The starting design is an antibody Fv that sits against the strands and loops of translation initiation factor 1A from Saccharolobus islandicus.

Target: MPKKDRAQEAPSRDVPKPEEGQTICVVKKMLGGDHLVVLCMDGKERLARIPGKIRKKMWMREGDVVLVGIWDFQPNRCDILYKYGNDEIKRLVNENIISREVIDQLRG

Starting design: VH: QVQLVQSGAEVKKPGASVKVSCKASGYTFTDFQLNWMRQAPGQGLEWMGWIVPEARYATYADKFQGRVTFTLDTSISTAYMELSRLRSDDTAVYYCARILEVEGGTTSALGIWGQGTLVTVSS VL: DVVMTQSPLSLPVTLGQPASISCRSSQSVVSSNGYNFLHWYLQKPGQSPQLLIYLASKRASGVPDRFSGSGSGTDFTLKISRVEAEDVGVYYCMQSYENPYTFGQGTKLEIK

Here is the predicted structure of the unmutated complex.
């Protein structure tokens, strides 16, 4: 029984998108440990925390595109929720979630 | 009881540096952002910047960038503000303040203030 | 920088009468989730500032209910329903939405 290549089926496209209280940012500076500085699409620079359970799966570099959760009572603080890969960034751009121009601006 | 106790008054010459301490008690030092402000005699309040002890990260107001440094000694729950190349218009009372604890976390309002440290810069 | 403008700068009040202080920001200090990062402080003579109101309208612990805050966006008001002798001092608004944090010029409340 031949196995069919799944390229003919519509693949899952579960790229996380910003929900309420979330935004997309670019990593600007590594502070060591579980903190870094991000610049977000709203133009704000934030101090970001990598939550403990995500720290084991996430290697961060300057220029990475990330999804963050903004702290309710401190608009200059956030938690890292997800790191986008190159293909996922292309999907965000294609879906008009963020433009390539904005990403290039945030990266500097 | 949550408390911030600052070092005593200082008299300095122009061109010198000053280092003001802020000792915290009654709470977990590394859990809360600290801010530094100053108030020239008879004048209003001016924000100088903040430090997040857990991240060991400080942000400074642009006018102080290059002259001010915030540091910590977590073993004694103490924050420091050092201002260099002092001028006569740096004469002020300097305050440290901790952000406010609220249900579910913290907010950027300044809930607990030190008693202030007078720094006088005169020739 | 966000400029915070208070009015009046001097506020003589008769004991027992209401008082009102205005604070206007040069740009919005409300976050996308609706919190106004605007706070009020009282500096009594010879003392450090103390927090009265945070997030525009919430009273800090121990602050009497004669103090109330209101407003959103760029226009904020602190009200004292009945002024008492212990209310004398300089009132400051502060925004913490953007760096640098900025204070208003202060409003000196005095009993006349």
């Amino acid at each position: 029984m031949p196995k069919k290549d799944r390229a003919q089926e519509a693949p899952s496209r579960d790229v996380p998108k910003p929900e309420e209280g979330q935004t997309i940012c670019v990593v600007k500076k590594m502070l060591g440990g579980d903190h870094l500085v991000v610049l977000c699409m709203d133009g704000k620079e934030r101090l970001a925390r990598i939550p403990g359970k995500i720290r084991k799966k996430m290697w961060m570099r300057e220029g990475d595109v990330v999804l963050v959760g903004i702290w309710d009572f401190q608009p200059n603080r956030c938690d890292i929720l997800y790191k986008y890969g190159n293909d996922e960034i292309k999907r965000l751009v294609n879906e008009n979630i963020i433009s390539r121009e904005v990403i290039d601006q945030l990266r500097g | 009881q949550v408390q911030l106790v600052q070092s005593g008054a200082e008299v300095k010459k122009p061109g010198a540096s000053v280092k003001v301490s802020c000792k915290a008690s009654g709470y977990t030092f590394t859990d809360f952002q600290l801010n530094w402000m100053r108030q020239a005699p008879g004048q209003g309040l001016e924000w100088m910047g903040w430090i997040v002890p857990e991240a060991r990260y400080a942000t400074y107001a642009d006018k102080f960038q290059g002259r001010v440094t915030f540091t910590l000694d977590t073993s004694i729950s103490t924050a420091y503000m050092e201002l260099s190349r002092l001028r006569s218009d740096d004469t002020a009372v300097y305050y440290c303040a901790r952000i406010l604890e609220v249900e579910g976390g913290t907010t950027s309002a300044l809930g607990i203030w030190g008693q202030g440290t007078l720094v006088t810069v005169s020739s | 920088d966000v400029v915070m403008t208070q009015s009046p700068l001097s506020l003589p009040v008769t004991l027992g009468q209401p008082a009102s202080i205005s604070c206007r920001s040069s740009q919005s200090v409300v976050s996308s989730n609706g919190y106004n990062f605007l706070h009020w402080y009282l500096q009594k003579p010879g003392q450090s500032p103390q927090l009265l109101i945070y997030l525009a309208s919430k009273r800090a612990s121990g602050v009497p209910d004669r103090f109330s805050g209101s407003g959103s966006g760029t226009d904020f008001t602190l009200k004292i329903s009945r002024v008492e002798a212990e209310d004398v001092g300089v009132y400051y608004c502060m925004q913490s939405y953007e760096n640098p944090y900025t204070f208003g010029q202060g409003t000196k409340l005095e009993i006349k």

All structures and binding effects here are model predictions, and experiments might show otherwise. Numbering is sequential along each chain. Binder residues are marked VH or VL, and unmarked residues belong to the target.

In CDR-H2, VH Val52, VH Glu54, VH Ala55 and VH Tyr57 cover a strand surface formed by Leu31, His35, Val37 and Leu47. On a target loop, Phe73 is surrounded by VH Val102, VH Thr107, VL Tyr35, VL Phe37 and VL Leu55. VH Thr106 hydrogen-bonds to Gln74, and VL Tyr97 rests against Lys44 and Pro75.

## Step 1: VH Thr106Asp

For predicted binding, VH Thr106Asp is detrimental. The threonine hydrogen-bonds to Gln74, whereas the aspartate does so through its backbone. Elsewhere, VH Ser108 gains a backbone bond to Phe73 and VH Tyr57 leaves Leu47. A carboxylate without a positive partner may be costly here. The swap is dropped.

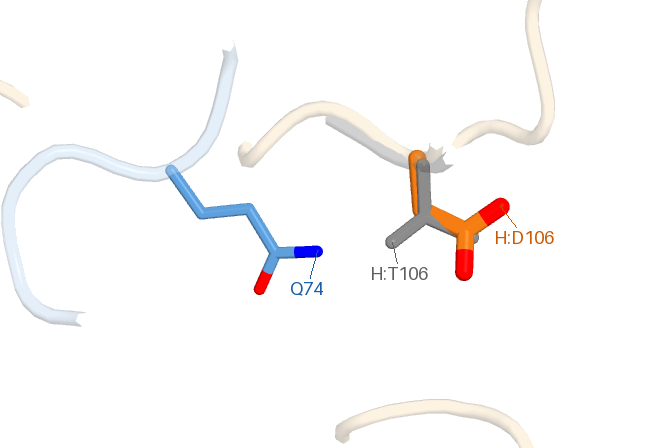
VH Thr106Asp beside Gln74, with the old side chain gray, the new one orange and the target blue. Here and below, any dashes link polar atoms that lie close in one sampled model; the text counts only contacts that most of the models share.

## Step 2: VH Ile99Asn

With VH Ile99Asn, modelled binding roughly matches the best design so far. Isoleucine only grazes Gln74, and asparagine's amide hydrogen-bonds to it. VH Ser108 gains a backbone bond to Phe73, but VH Thr107 stops packing against that residue, so gains and losses may cancel. Isoleucine stays.

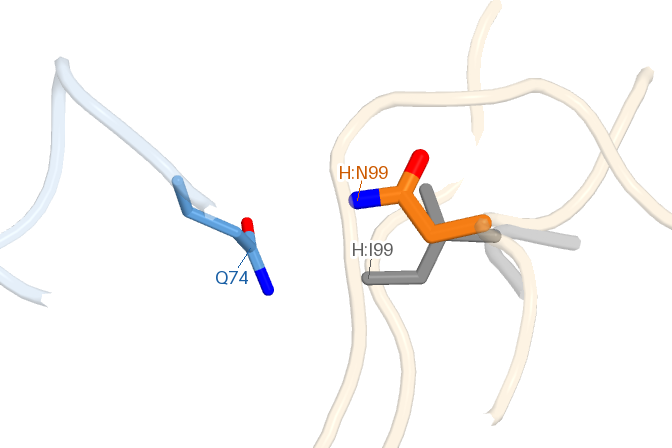
VH Ile99Asn beside target Gln74.

## Step 3: VL Glu98Lys

Judged against the best design so far, the VL Glu98Lys variant's predicted hold is neither firmer nor looser. Both side chains merely brush Lys44 in these models, which may be why reversing the charge matters so little. The swap is not kept.

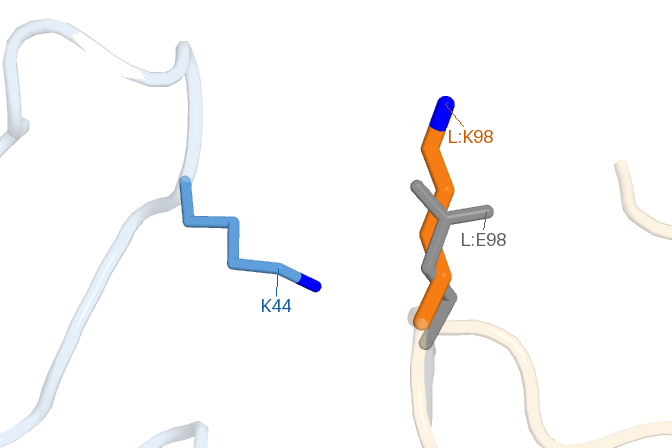
VL Glu98Lys beside target Lys44.

## Step 4: VH Ser108Leu

VH Ser108Leu is predicted to leave the Fv far less able to bind. The small serine lies at the edge of Phe73 and Gln74, and with leucine the complex cannot be placed reliably. A bulky, nonpolar side chain may crowd this spot, though there are no dependable contacts to confirm it. Serine stays.

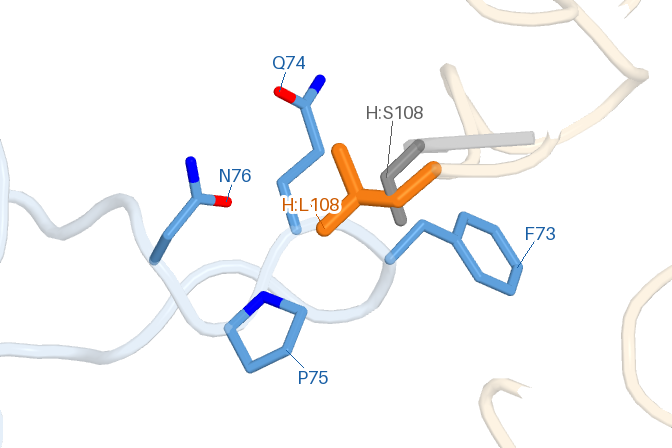
VH Ser108Leu with target Phe73, Gln74, Pro75 and Asn76.

## Step 5: VH Val102Ile

Set against the best design so far, VH Val102Ile shows superior computed binding. Both residues press against Phe73 from CDR-H3. Isoleucine keeps valine's branching and adds one carbon, which plausibly fits the aromatic ring more snugly. This variant replaces the starting design as the best design so far.

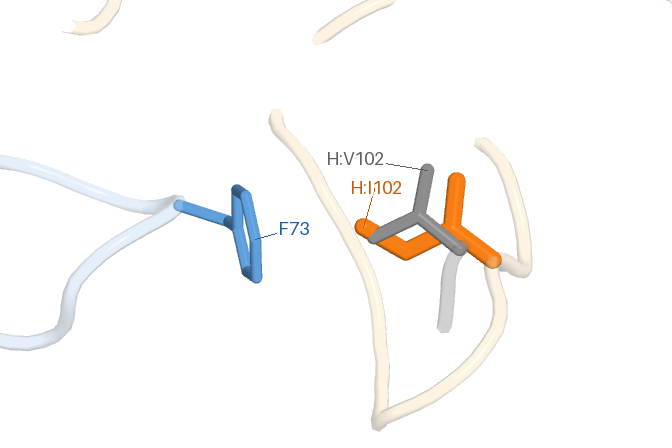
VH Val102Ile beside target Phe73.

## Step 6: VH Ser108Asn

Once VH Ser108Asn is in the sequence, expected affinity is about unchanged. Asparagine reaches farther than serine, lying against Gln74 and hydrogen-bonding to it and to Asn76. VH Gln33 and VH Trp50 also engage Asn76. However, hydrogen bonds from VL Tyr97 to Lys44 and from VL Asn99 to Asn76 disappear, perhaps offsetting the gain. The variant is set aside.

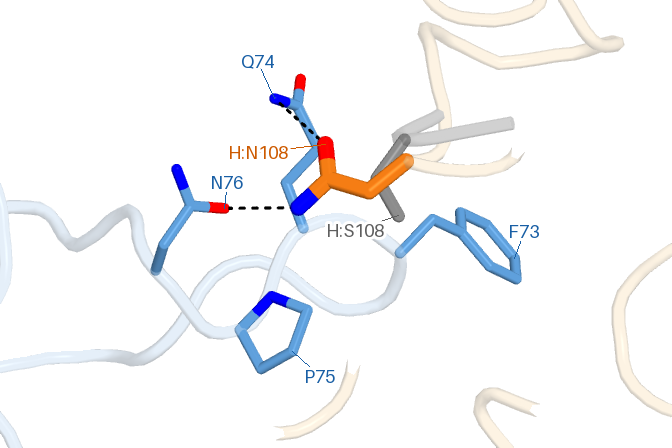
VH Ser108Asn with target Phe73, Gln74, Pro75 and Asn76.

## Step 7: VH Ser108Asn, VL Asn33Lys, VL Glu98Asp

As far as predicted binding goes, combining VH Ser108Asn, VL Asn33Lys and VL Glu98Asp is beneficial. VH Asn108 again bonds to Gln74 and Asn76. VL Lys33 replaces a hydrogen bond to Asp72 with a salt bridge and also lies against Glu20. VL Asp98 keeps the salt bridge to Lys44 that glutamate makes in the step 5 design.

Lysine between two acidic residues is an appealing explanation, particularly as VH Ser108Asn alone is neutral, but this step cannot separate the contributions. All three swaps are carried forward.

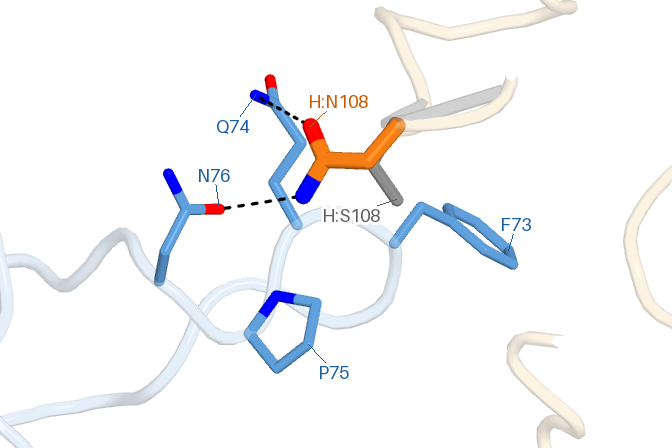
VH Ser108Asn, one of this step's swaps, with target Phe73, Gln74, Pro75 and Asn76.

## Step 8: VL Lys33His

In modelled binding, VL Lys33His underperforms the best design so far. Histidine touches Gly21 and Asp72 and hydrogen-bonds to the latter, but the salt bridge and the Glu20 contact are gone. Shorter and mostly uncharged, it probably suits this acidic patch less well. Lysine stays.

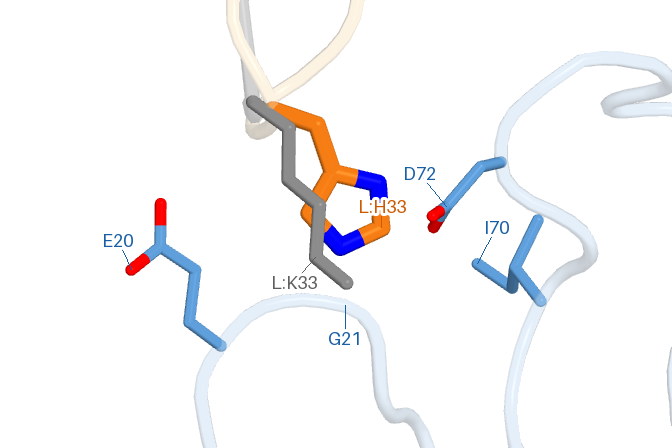
VL Lys33His with target Glu20, Gly21, Ile70 and Asp72.

## Step 9: VH Ile99Leu

Compared with the best design so far, the VH Ile99Leu variant's predicted hold is probably looser. Either isomer only skims Gln74. VH Gln33 loses its bond to Asn76 and VH Glu54 nears the like-charged Asp34, although other contacts form with Asp72 and Phe73. These mixed shifts give no clear explanation, and the swap is dropped.

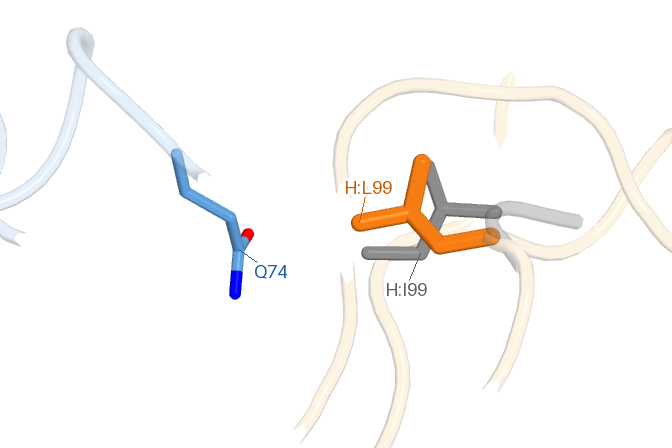
VH Ile99Leu beside target Gln74.

## Step 10: VH Gln33Gly, VH Glu54Thr, VL Phe37Val

Together, VH Gln33Gly, VH Glu54Thr and VL Phe37Val are expected to leave the Fv far less able to bind. Glycine gives up the bond to Asn76, and threonine hardly reaches His35. Valine only grazes Phe73, where phenylalanine covers both Phe73 and Pro75. Despite some new contacts elsewhere, shrinking three side chains seems to hollow out the interface, with no single swap identifiable as the cause. None is kept.

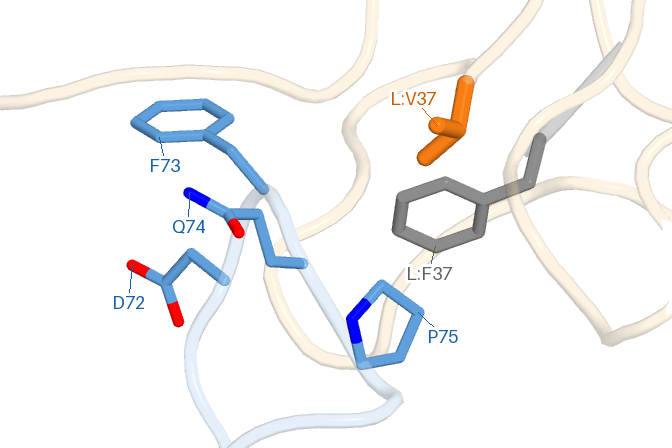
VL Phe37Val with target Asp72, Phe73, Gln74 and Pro75.

## Step 11: VL Tyr35Lys

Set beside the best design so far, VL Tyr35Lys shows inferior computed binding. Tyrosine lies across Asp72 and Phe73, while lysine keeps only Phe73 and makes no salt bridge to Asp72. A broad ring appears more useful here than another positive charge. Tyrosine stays.

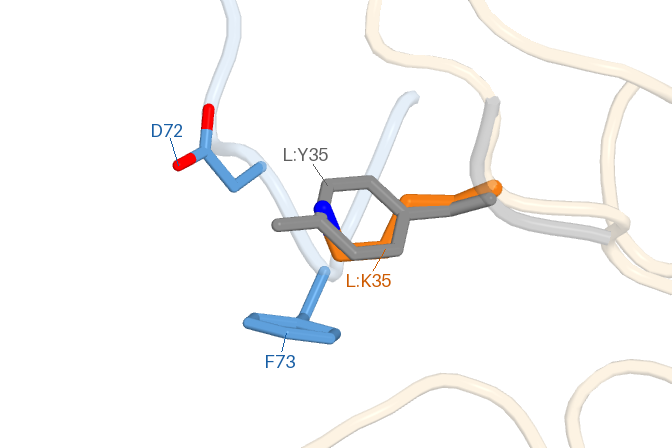
VL Tyr35Lys with target Asp72 and Phe73.

## Step 12: VH Tyr57Asp, VH Thr106Leu, VL Ser32Tyr

With VH Tyr57Asp, VH Thr106Leu and VL Ser32Tyr in place, predicted affinity is far lower. Beforehand, VH Tyr57 covers Leu31, Val37 and Leu47 and bonds to Glu45, VH Thr106 bonds to Gln74, and VL Ser32 skirts Glu20 and Gly21. Afterward, no trustworthy arrangement emerges. Aspartate would be a poor match for a hydrophobic patch beside a glutamate, but the other swaps may share the blame. All are dropped.

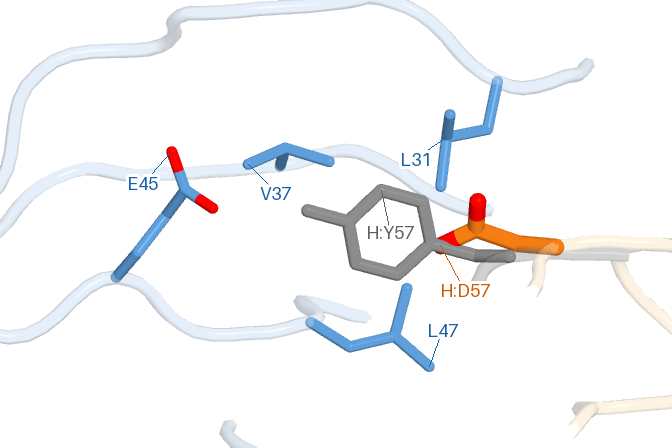
VH Tyr57Asp with target Leu31, Val37, Glu45 and Leu47.

## Step 13: VH Thr106Asn

For predicted binding, VH Thr106Asn is beneficial. Threonine's hydrogen bond to Gln74 disappears and asparagine only brushes Phe73 and Gln74, so the contacts do not explain the gain. Comparison with step 1 suggests that a neutral amide suits this position better than a similarly sized acid. This becomes the best design so far.

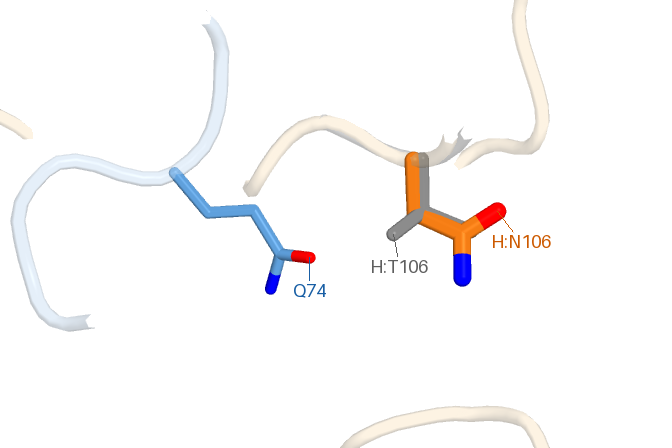
VH Thr106Asn beside target Gln74.

## Step 14: VH Gln33Thr, VH Asn106Thr, VL Lys33Asn

The set VH Gln33Thr, VH Asn106Thr and VL Lys33Asn falls far short of the best design so far in modelled binding. The Fv now sits differently. VH position 33 leaves Asn76 for the backbone of Leu31, Gly32 and Gly33, and VH Thr106 meets Met30 and Trp59. VL position 33 trades Glu20 and Asp72 for Met58 and Trp59. The new hydrogen bonds apparently do not make up for the old site, and the set is discarded.

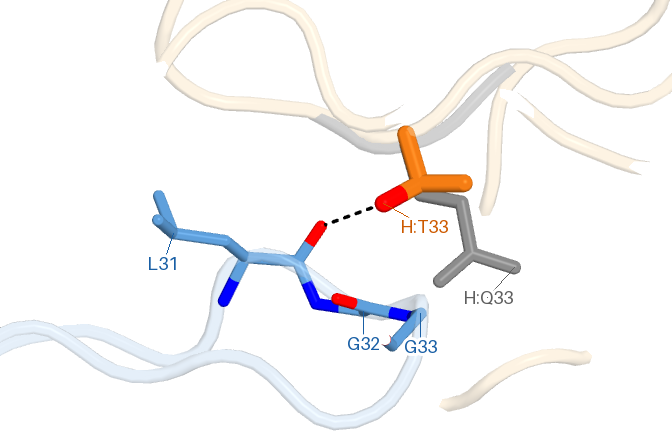
VH Gln33Thr with target Leu31, Gly32 and Gly33, the old binder laid onto the new pose.

## Step 15: VL Ser32Arg

Judged against the best design so far, the VL Ser32Arg variant's predicted hold is about as firm. Serine lightly touches Glu20 and Gly21, and arginine only grazes Glu20, with no salt bridge. Merely placing a charge near its opposite seems insufficient, and a few contacts gained elsewhere bring no clear benefit. Serine stays.

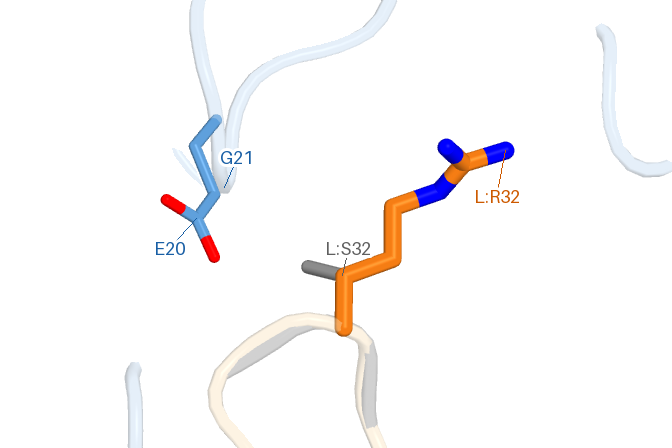
VL Ser32Arg with target Glu20 and Gly21.

## Step 16: VH Asn108Thr, VL Val30Leu, VL Tyr97Leu

VH Asn108Thr, VL Val30Leu and VL Tyr97Leu together are predicted to leave the Fv about as able to bind. VH Thr108 still rests on Gln74 and VL Leu97 on Pro75, but both positions lose their hydrogen bonds. VL position 30 makes no lasting contact either way. VL Lys33 shifts from Glu20 toward Gly21, Ile70 and Asp72, which may compensate. The swaps are not kept.

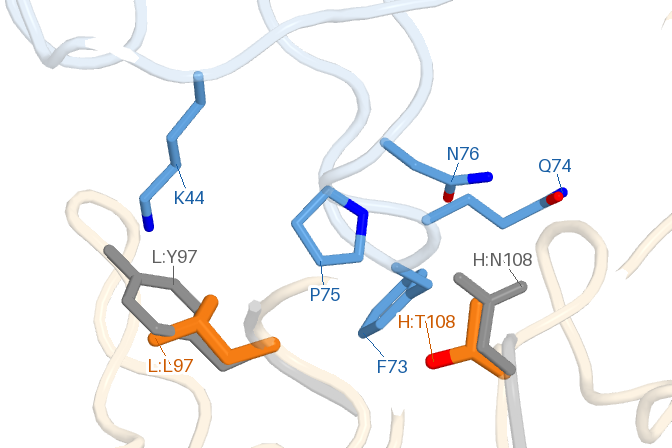
VH Asn108Thr and VL Tyr97Leu with target Lys44, Phe73, Gln74, Pro75 and Asn76.

## What the target wants

The best design overall comes from step 13 and is predicted to bind far better than the start, with a confidently modelled interface. It carries VH Val102Ile, VH Thr106Asn, VH Ser108Asn, VL Asn33Lys and VL Glu98Asp.

Final design: VH: QVQLVQSGAEVKKPGASVKVSCKASGYTFTDFQLNWMRQAPGQGLEWMGWIVPEARYATYADKFQGRVTFTLDTSISTAYMELSRLRSDDTAVYYCARILEIEGGNTNALGIWGQGTLVTVSS VL: DVVMTQSPLSLPVTLGQPASISCRSSQSVVSSKGYNFLHWYLQKPGQSPQLLIYLASKRASGVPDRFSGSGSGTDFTLKISRVEAEDVGVYYCMQSYDNPYTFGQGTKLEIK

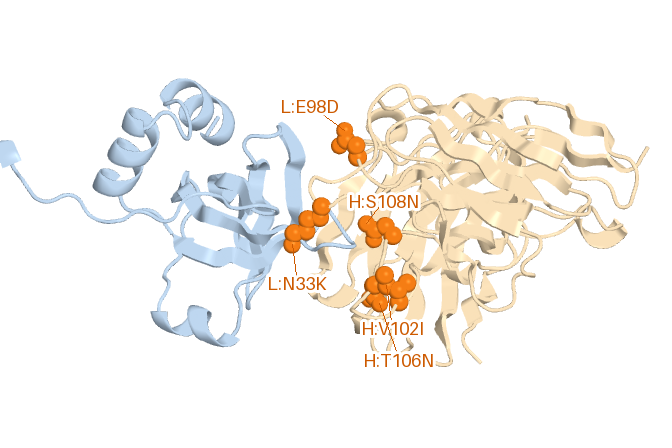
The whole final complex, with the target pale blue, the binder pale orange and side chains that differ from the start as orange spheres.

The predictions favor a close hydrophobic surround for Phe73: isoleucine at VH 102 and aromatic rings at VL 35 and VL 37, supported by VH Thr107 and VL Leu55. They also favor keeping the Leu31, Val37 and Leu47 patch covered by VH Tyr57 and its neighbors, although VH Tyr57 and VL Phe37 are tested only in combined swaps.

Around these patches, the favored design has lysine at VL 33 facing Asp72, and neutral amides at VH 33, VH 106 and VH 108 along the loop bearing Gln74 and Asn76. VL Asp98 pairs with Lys44, though the need for that charge is unproven.

The predictions argue against leucine at VH 108, aspartate at VH 106, histidine at VL 33, lysine at VL 35, and shrinking several contact residues at once. Extra hydrogen bonds alone do not reliably improve predicted binding, so weigh each against what the rest of the interface gives up.